Interviewer: What surface of the endoribonuclease YbeY does this 72-residue minibinder cover?

Target: MSEQLETVRTETPDDGDDDPEPPGRLQLDIIIEDGDWSAFAPVEEALNEVAETVARHLNLDRAEAAIALSSDERVRSLNRTYRGMDKPTNVLSFPATDAGQIPGEPRHLGDIILAAETVRREAAAEGKPLRHHLQHLVVHGLLHLLGYDHETEAQARVMEALEVEILRRIGVPDPYAAPFPSEA

Starting binder: MISLSDLTSKEDIQKVLEQMKDPQELAEFYQQMLQEARENPEFVSTFKELRKEAFIAFIKKFPDGEEFSLNV

A model of the two together, with the target as the first chain:
């Protein structure tokens, strides 16, 4: 366990491409904890692309987050405990508090967990590439860690507009667009 | 009490976390290690590995711990 994390973070071959101090750097700790994620390969590259784009768009100052790539079973248990719902969902976010920070270190945003089976099922049902659906859900989860929510219709519009713009920058189509026949 | 010298590898961290019996014990250990990282810069990289493993241990062992989260 965690071997995938070491490979993703410490062995990225383009590490020497860093220009000094781009604003908004976000490091992801990516952990394959459960579930079959082989169909999403190269999954670490897909998630790091999201992190770089979110950080640039929101001008983040040295941040980090953990992402657990997991299963319906794990997420269902957590969803029951923390949301009161005994069913899988695609993504859960656990924002960190100020008490969880180490002075002088990157801001720890918190943790995200994803359910492999639900993510695959939703991508298939909507006719989306697995990579695009995964990247959308990670943008969504990261925005929750950053304090965005969708409890009201106005909040949902703000959050969705932000998701759409971030995803556009990495070539992911608007996930909230109406099905193709309804564009008339 | 767990010695900081017992936390030198991922495997050592996993062994310690496997011994946690309930979510309160895990949360207390986590907060103790966070405080050590605040006071000891040399422990920060070990703490960050421990933070990842503690999140995994929480997911696997204590999904029913309603009043506790490592991040709250």
């Amino acid at each position: 366990m965690s071997e995938q994390l070491e490979t993703v973070r410490t062995e990225t071959p383009d590490d020497g491409d860093d220009d000094p101090e781009p604003p908004g750097r976000l490091q992801l700790d990516i952990i394959i904890e459960d579930g079959d994620w082989s169909a999403f390969a190269p999954v670490e590259e897909a998630l790091n692309e999201v992190a770089e784009t979110v950080a640039r768009h929101l001008n983040l100052d040295r941040a980090e987050a953990a992402i657990a790539l997991s299963s319906d079973e794990r997420v269902r248990s957590l969803n029951r405990t923390y949301r009161g719902m005994d069913k899988p969902t695609n993504v859960l976010s656990f924002p960190a508090t100020d008490a969880g920070q180490i002075p002088g270190e990157p801001r720890h945003l918190g943790d995200i967990i994803l359910a492999a089976e639900t993510v695959r099922r939703e991508a298939a049902a909507e006719g989306k590439p697995l990579r695009h659906h995964l990247q959308h859900l990670v943008v969504h989860g990261l925005l929750h860690l950053l304090g965005y929510d969708h409890e009201t219709e106005a909040q949902a519009r703000v959050m969705e507009a932000l998701e759409v713009e971030i995803l556009r920058r990495i070539g992911v189509p608007d996930p909230y667009a109406a099905p193709f026949p309804s564009e008339a | 009490m767990i010695s900081l010298s017992d936390l030198t590898s991922k495997e050592d961290i996993q062994k310690v976390l496997e011994q946690m019996k309930d979510p309160q014990e895990l949360a207390e250990f986590y907060q103790q290690m966070l405080q050590e990282a605040r006071e000891n810069p040399e422990f920060v990289s070990t703490f960050k590995e421990l933070r990842k493993e503690a999140f995994i241990a929480f997911i696997k062992k204590f999904p029913d711990g309603e009043e506790f989260s490592l991040n709250v």

Designer: Its third helix lies across YbeY's exposed strands, with neighbouring segments reaching a helix on one side and a long loop region on the other. All structures and binding outcomes here are computed predictions, not measurements.

Interviewer: Take the substituted residues as the binder's and their partners as the target's. What about the first trial, K10N, R51P and I56L?

Designer: Lys10 has no steady partner. In helix 3, Arg51 forms a salt bridge with Glu64 and lies against His108, while Ile56 touches Ile31. The set is predicted to be very harmful. No reliable pose emerges, plausibly because proline removes the charge and disrupts the helix.

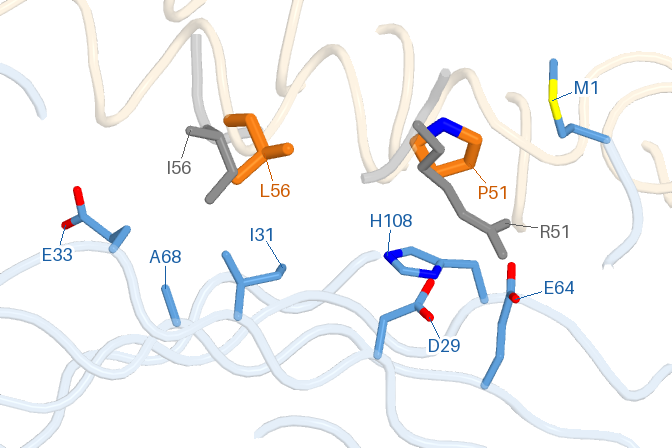
R51P and I56L near target Ile31, Glu64 and His108, with old side chains gray, new ones orange and target residues blue. Throughout, dashed lines are the polar contacts of just the one model drawn; the discussion ignores those that don't recur across predictions.

Interviewer: And D6E, K52H and E66K?

Designer: Asp6 is off the interface, Lys52 rests on Asp29 and Ile31, and Glu66 grazes Thr81 and Tyr82. The calculation strongly disfavors these. Lys66 only brushes Thr81, and His52 keeps Ile31 but loses Asp29, which may contribute.

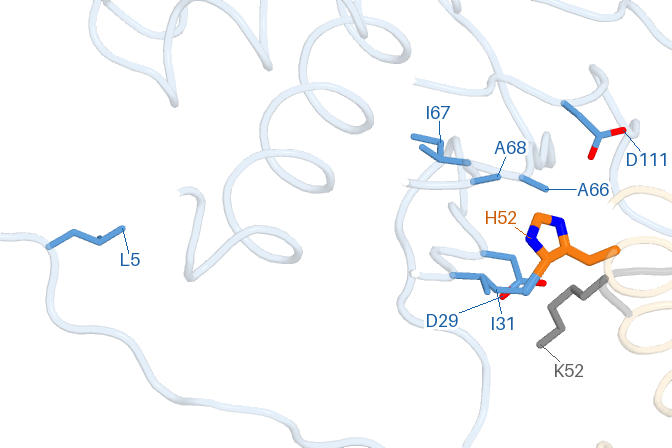
K52H beside target Asp29 and Ile31.

Interviewer: What of F58W, K60R and L70S?

Designer: Phe58 sits against Leu78 and Tyr82, Lys60 against Glu33 and Arg74, and Leu70 has no steady partner. This trial is predicted to improve binding and becomes the working design. Trp58 meets Leu78 and Phe94, and Ser70 grazes Thr97. Arg60 gains a salt bridge and a hydrogen bond to Glu33's backbone, perhaps outweighing repulsion from the target's Arg74.

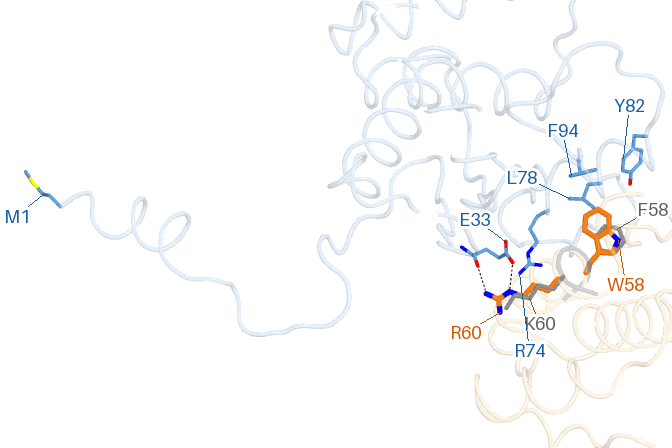
K60R and F58W among target Glu33, Arg74, Leu78, Tyr82 and Phe94.

Interviewer: Next, R51I, P63A and D64N?

Designer: Arg51 pairs with Glu64. In the loop after helix 3, Pro63 touches Ser77 and Leu78 and its backbone bonds to Thr81, while Asp64 pairs with Arg80. Binding is predicted to be severely impaired. The pose becomes uncertain, possibly because charged anchors disappear at both ends.

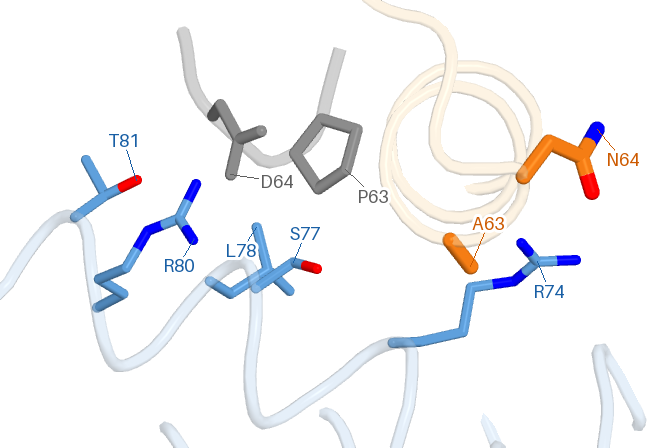
P63A and D64N overlaid on the earlier pose, near target Ser77, Arg80 and Thr81.

Interviewer: How about F47I and I56P?

Designer: Phe47 contacts Ile102, and Ile56 covers Ile31 and Glu33. The pair is heavily disfavored by the calculation. Ile47 still reaches Ile102, but Pro56 loses Glu33, and the binder's Arg60 loses its hydrogen bond there. Proline probably distorts the helix.

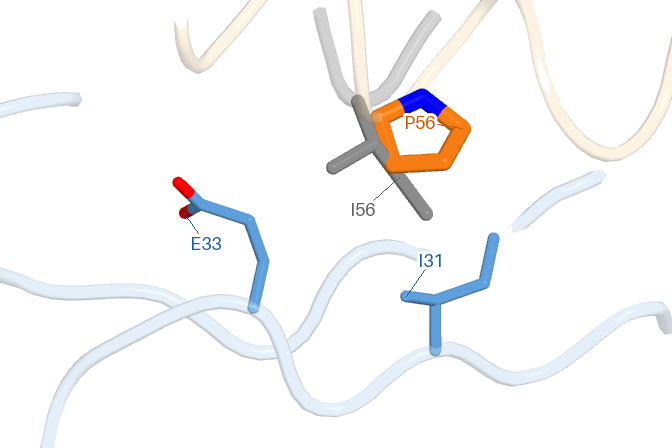
I56P beside target Ile31 and Glu33.

Interviewer: And K52R, R60P and D64W?

Designer: Lys52 lies on Asp29 and Ile31, Arg60 holds Glu33, and Asp64 pairs with Arg80. These are predicted to be very harmful. Arg52 gains a salt bridge to Asp29, but the pose shifts, and Pro60 and Trp64 give up their predecessors' charge pairs, likely a greater cost.

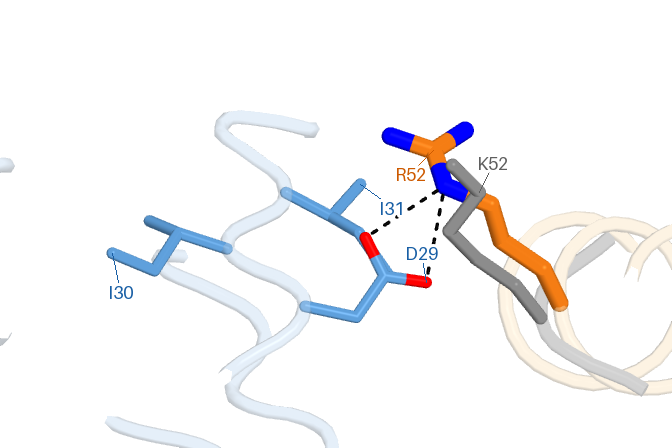
K52R beside target Asp29 and Ile31.

Interviewer: What happens with A27K, W58F and E67D?

Designer: Ala27 is off the interface, Trp58 touches Leu78 and Phe94, and Glu67 touches Tyr82. The trial is predicted to be harmless but no gain, so the working design stays. Asp67 meets Phe94, near the like-charged Asp111. Phe58 keeps tryptophan's partners, suggesting either ring serves.

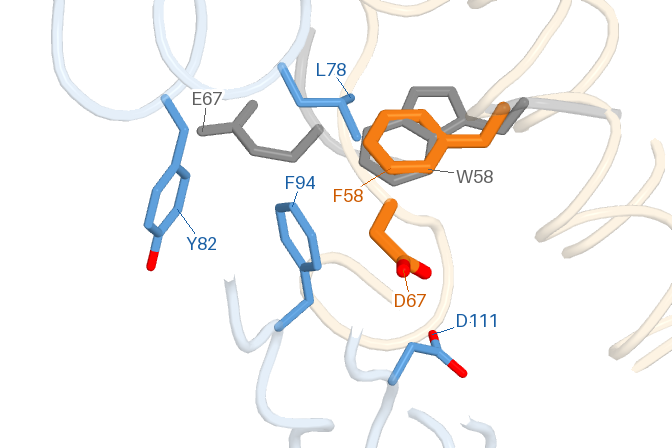
W58F and E67D near target Leu78, Tyr82, Phe94 and Asp111.

Interviewer: R51E with V72L?

Designer: Arg51 pairs with Glu64, and the terminal Val72 brushes Thr97. The calculation strongly disfavors the combination. Leu72 has no steady partner, and Glu51 faces Glu64, presumably turning attraction into repulsion. The binder's Lys48 also loses its salt bridge to Glu105.

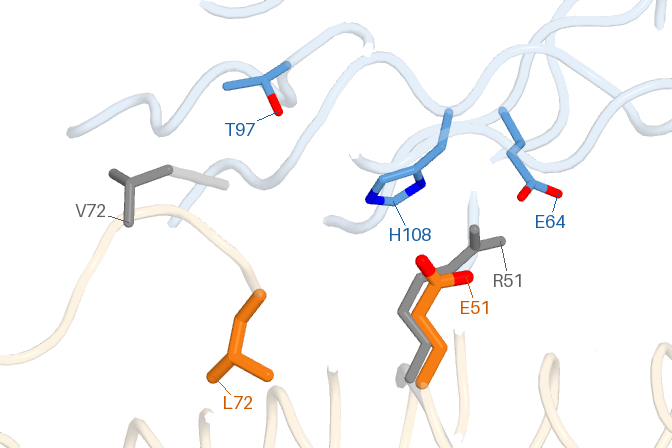
R51E and V72L with target Glu64, Thr97 and His108.

Interviewer: And A37V, R51K and F55Y?

Designer: Ala37 grazes Ile102, Arg51 engages Glu64 and His108, and Phe55 lies over Ala66, Ala68 and Asp111. Together they are predicted to impair binding greatly. Yet Val37 settles against Ile102, Lys51 keeps the salt bridge, and Tyr55 bonds to Ile112's backbone. The binder's Lys48 does lose its pairing with Glu64, but the contacts hardly explain so large a drop.

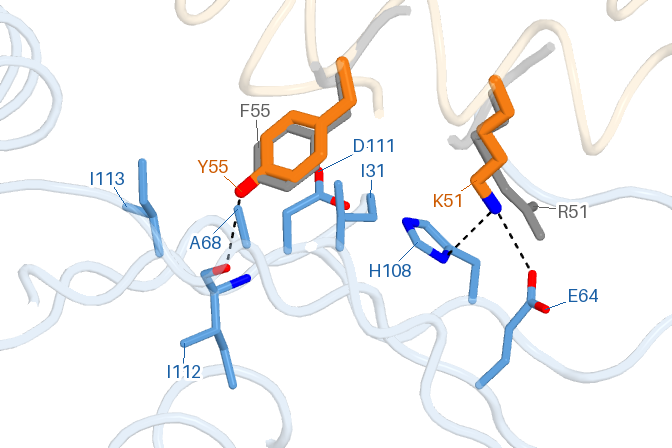
F55Y and R51K near target Glu64, Ala68, His108 and Ile112.

Interviewer: What about K52T, E66K and N71Y?

Designer: Lys52 rests on Asp29 and Ile31. In helix 4, Glu66 now has no steady partner, and Asn71 skims Ala96 and Thr97. The calculation favors this set, which is carried forward. Thr52 hydrogen-bonds to Asp29 while still touching Ile31, Lys66 bonds to Thr81's backbone and lies against Tyr82, and Tyr71 makes no lasting contact. The new bonds may help, though no substitution is isolated.

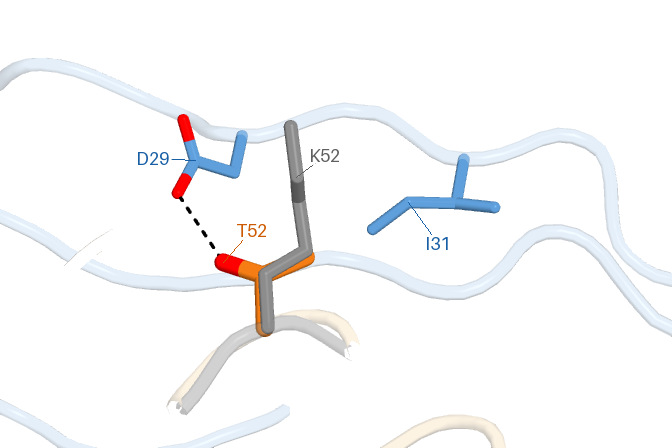
K52T beside target Asp29 and Ile31.

Interviewer: Then I56K and R60W?

Designer: Ile56 covers Ile31 and Glu33, and Arg60 pairs with Glu33. The predicted harm is large. Lys56 retains only Ile31, and Trp60 hydrogen-bonds to Glu33 but cannot form a salt bridge. Losing that pairing and placing a charge on nonpolar surface could both cost.

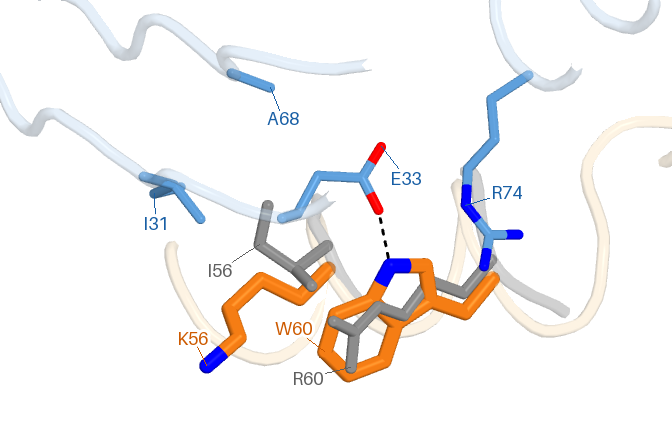
R60W and I56K near target Ile31, Glu33 and Arg74.

Interviewer: And R38Q with R51K?

Designer: Arg38, in helix 2, bonds to the backbone of Ala99 and Gln101 and touches Ile102, while Arg51 engages Glu64 and His108. Binding is predicted to be sharply impaired. Both replacements keep those contacts, so the cause is unclear. Again, though, Lys51 comes with loss of the salt bridge from binder Lys48 to target Glu64.

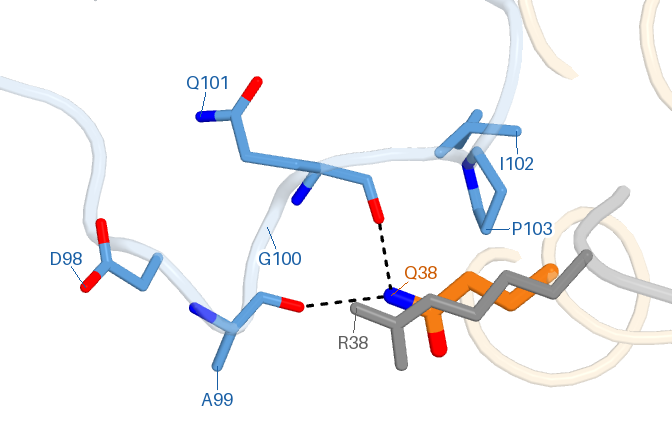
R38Q beside target Ala99, Gln101 and Ile102.

Interviewer: How do M33A and G65S fare?

Designer: Met33 is off the interface, and the loop residue Gly65 just reaches Tyr82. They are predicted to be helpful and enter the working design. Ser65 only grazes Thr81 and Tyr82. The binder's Asp64 regains a salt bridge to Arg80 that lapsed in the previous working design, while its Lys66 loses the bond to Thr81. Serine may steady the loop, but the contacts leave this unsettled.

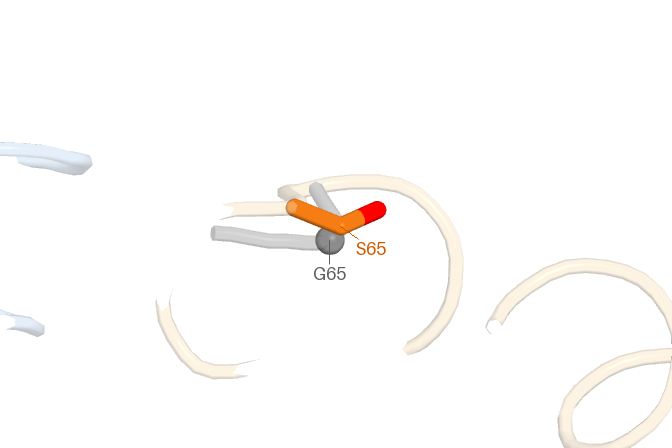
G65S, with no target residue close enough to draw.

Interviewer: M20L and E67Y?

Designer: Neither Met20 nor Glu67 has a steady partner now. The pair is predicted to be neutral and is not kept. The replacements make no lasting contact either, which probably explains it.

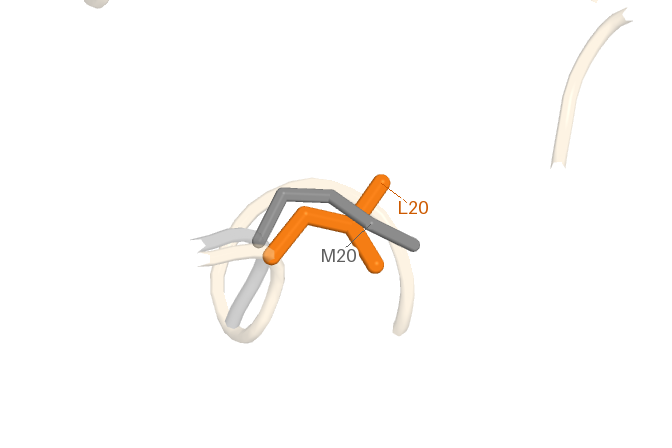
M20L, with no target residue close enough to draw.

Interviewer: What of V44I, E67Y and S69L?

Designer: Val44 touches Glu105, Glu67 is free, and Ser69 hydrogen-bonds to Tyr82. These are predicted to be harmless, without displacing the working design. Ile44 keeps Glu105, Tyr67 stays free, and Leu69 trades the bond for packing against Tyr82 and Phe94, perhaps an even exchange.

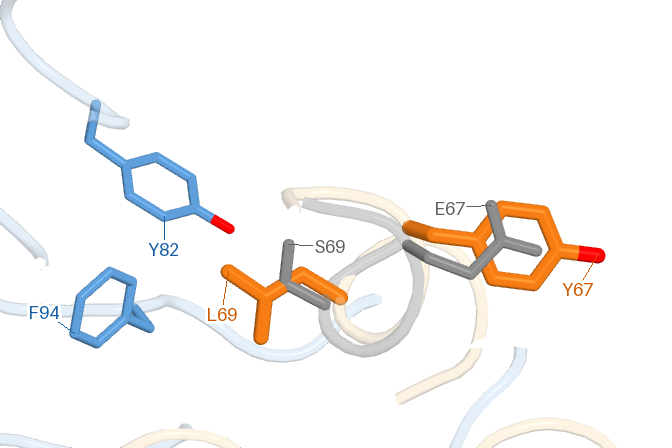
S69L and E67Y near target Tyr82 and Phe94.

Interviewer: And R38V, K48E and R51S?

Designer: Arg38 bonds to the backbone of Ala99 and Gln101, Lys48 pairs with Glu64 and Glu105, and Arg51 with Glu64. The calculation disfavors the trial. Val38 merely touches Ile102 and Pro103, Glu48 faces the like-charged Glu105, and Ser51 loses contact. The acidic patch likely misses its positive partners.

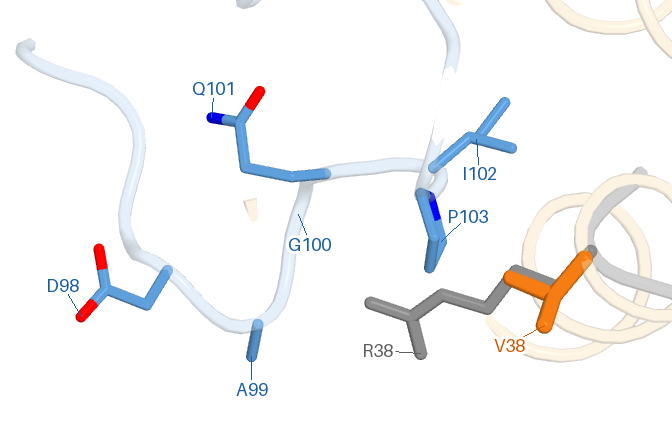
R38V beside target Ala99, Gln101, Ile102 and Pro103.

Interviewer: What about V44S, F55H and S69N?

Designer: Val44 touches Glu105, Phe55 covers Ala68 and Asp111, and Ser69 bonds to Tyr82. This is predicted to be very harmful. Ser44 and His55 hydrogen-bond to Glu105 and Asp111 respectively, but His55 leaves Ala68 and Asn69 only rests on Tyr82. The new bonds apparently cannot replace nonpolar packing.

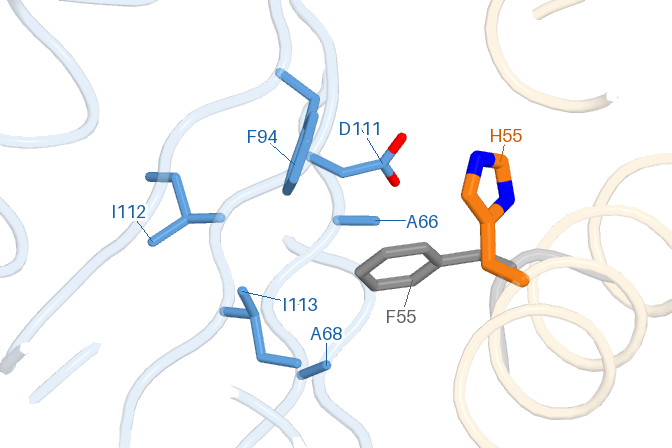
F55H near target Ala68 and Asp111.

Interviewer: Which design comes out best?

Designer: The one carrying M33A, K52T, F58W, K60R, G65S, E66K, L70S and N71Y. It is predicted to bind far better than the start, with a confidently modelled interface.

Final binder: MISLSDLTSKEDIQKVLEQMKDPQELAEFYQQALQEARENPEFVSTFKELRTEAFIAWIRKFPDSKEFSSYV

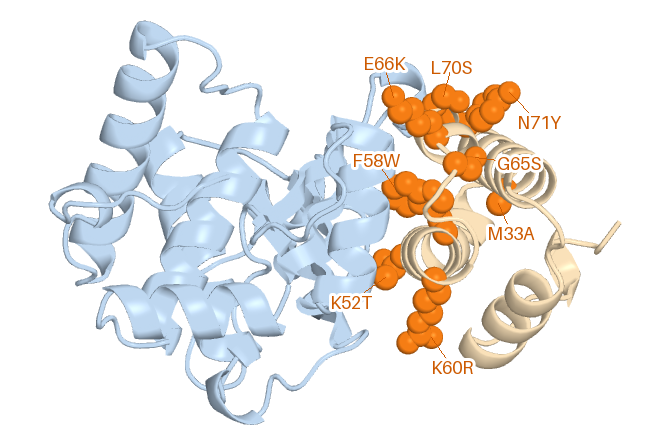
The final complex, with the target pale blue, the binder pale orange and changed side chains as orange spheres.

Interviewer: So what does this target want from a binder?

Designer: The predictions favor an unbroken helix 3 with a nonpolar middle: Phe55 over target Ala68, Ile56 over Ile31, Ile59 against Ile113, and an aromatic residue at 58 against Leu78 and Phe94. Around it, they favor binder Lys48 and Arg51 at the target's Glu64 and Glu105 patch, Thr52 at Asp29, Arg60 at Glu33, and Asp64 at Arg80. The binder's Leu34, Arg38 and Phe47 hold the target's loop around Ile102, while positions 67 and 69 appear tolerant.

They argue against prolines in helix 3, acids facing the acidic patch, and more polar residues at 55 or 56. Every trial replacing Arg51 is disfavored, even with lysine. Since substitutions always come in groups, these preferences remain inferences.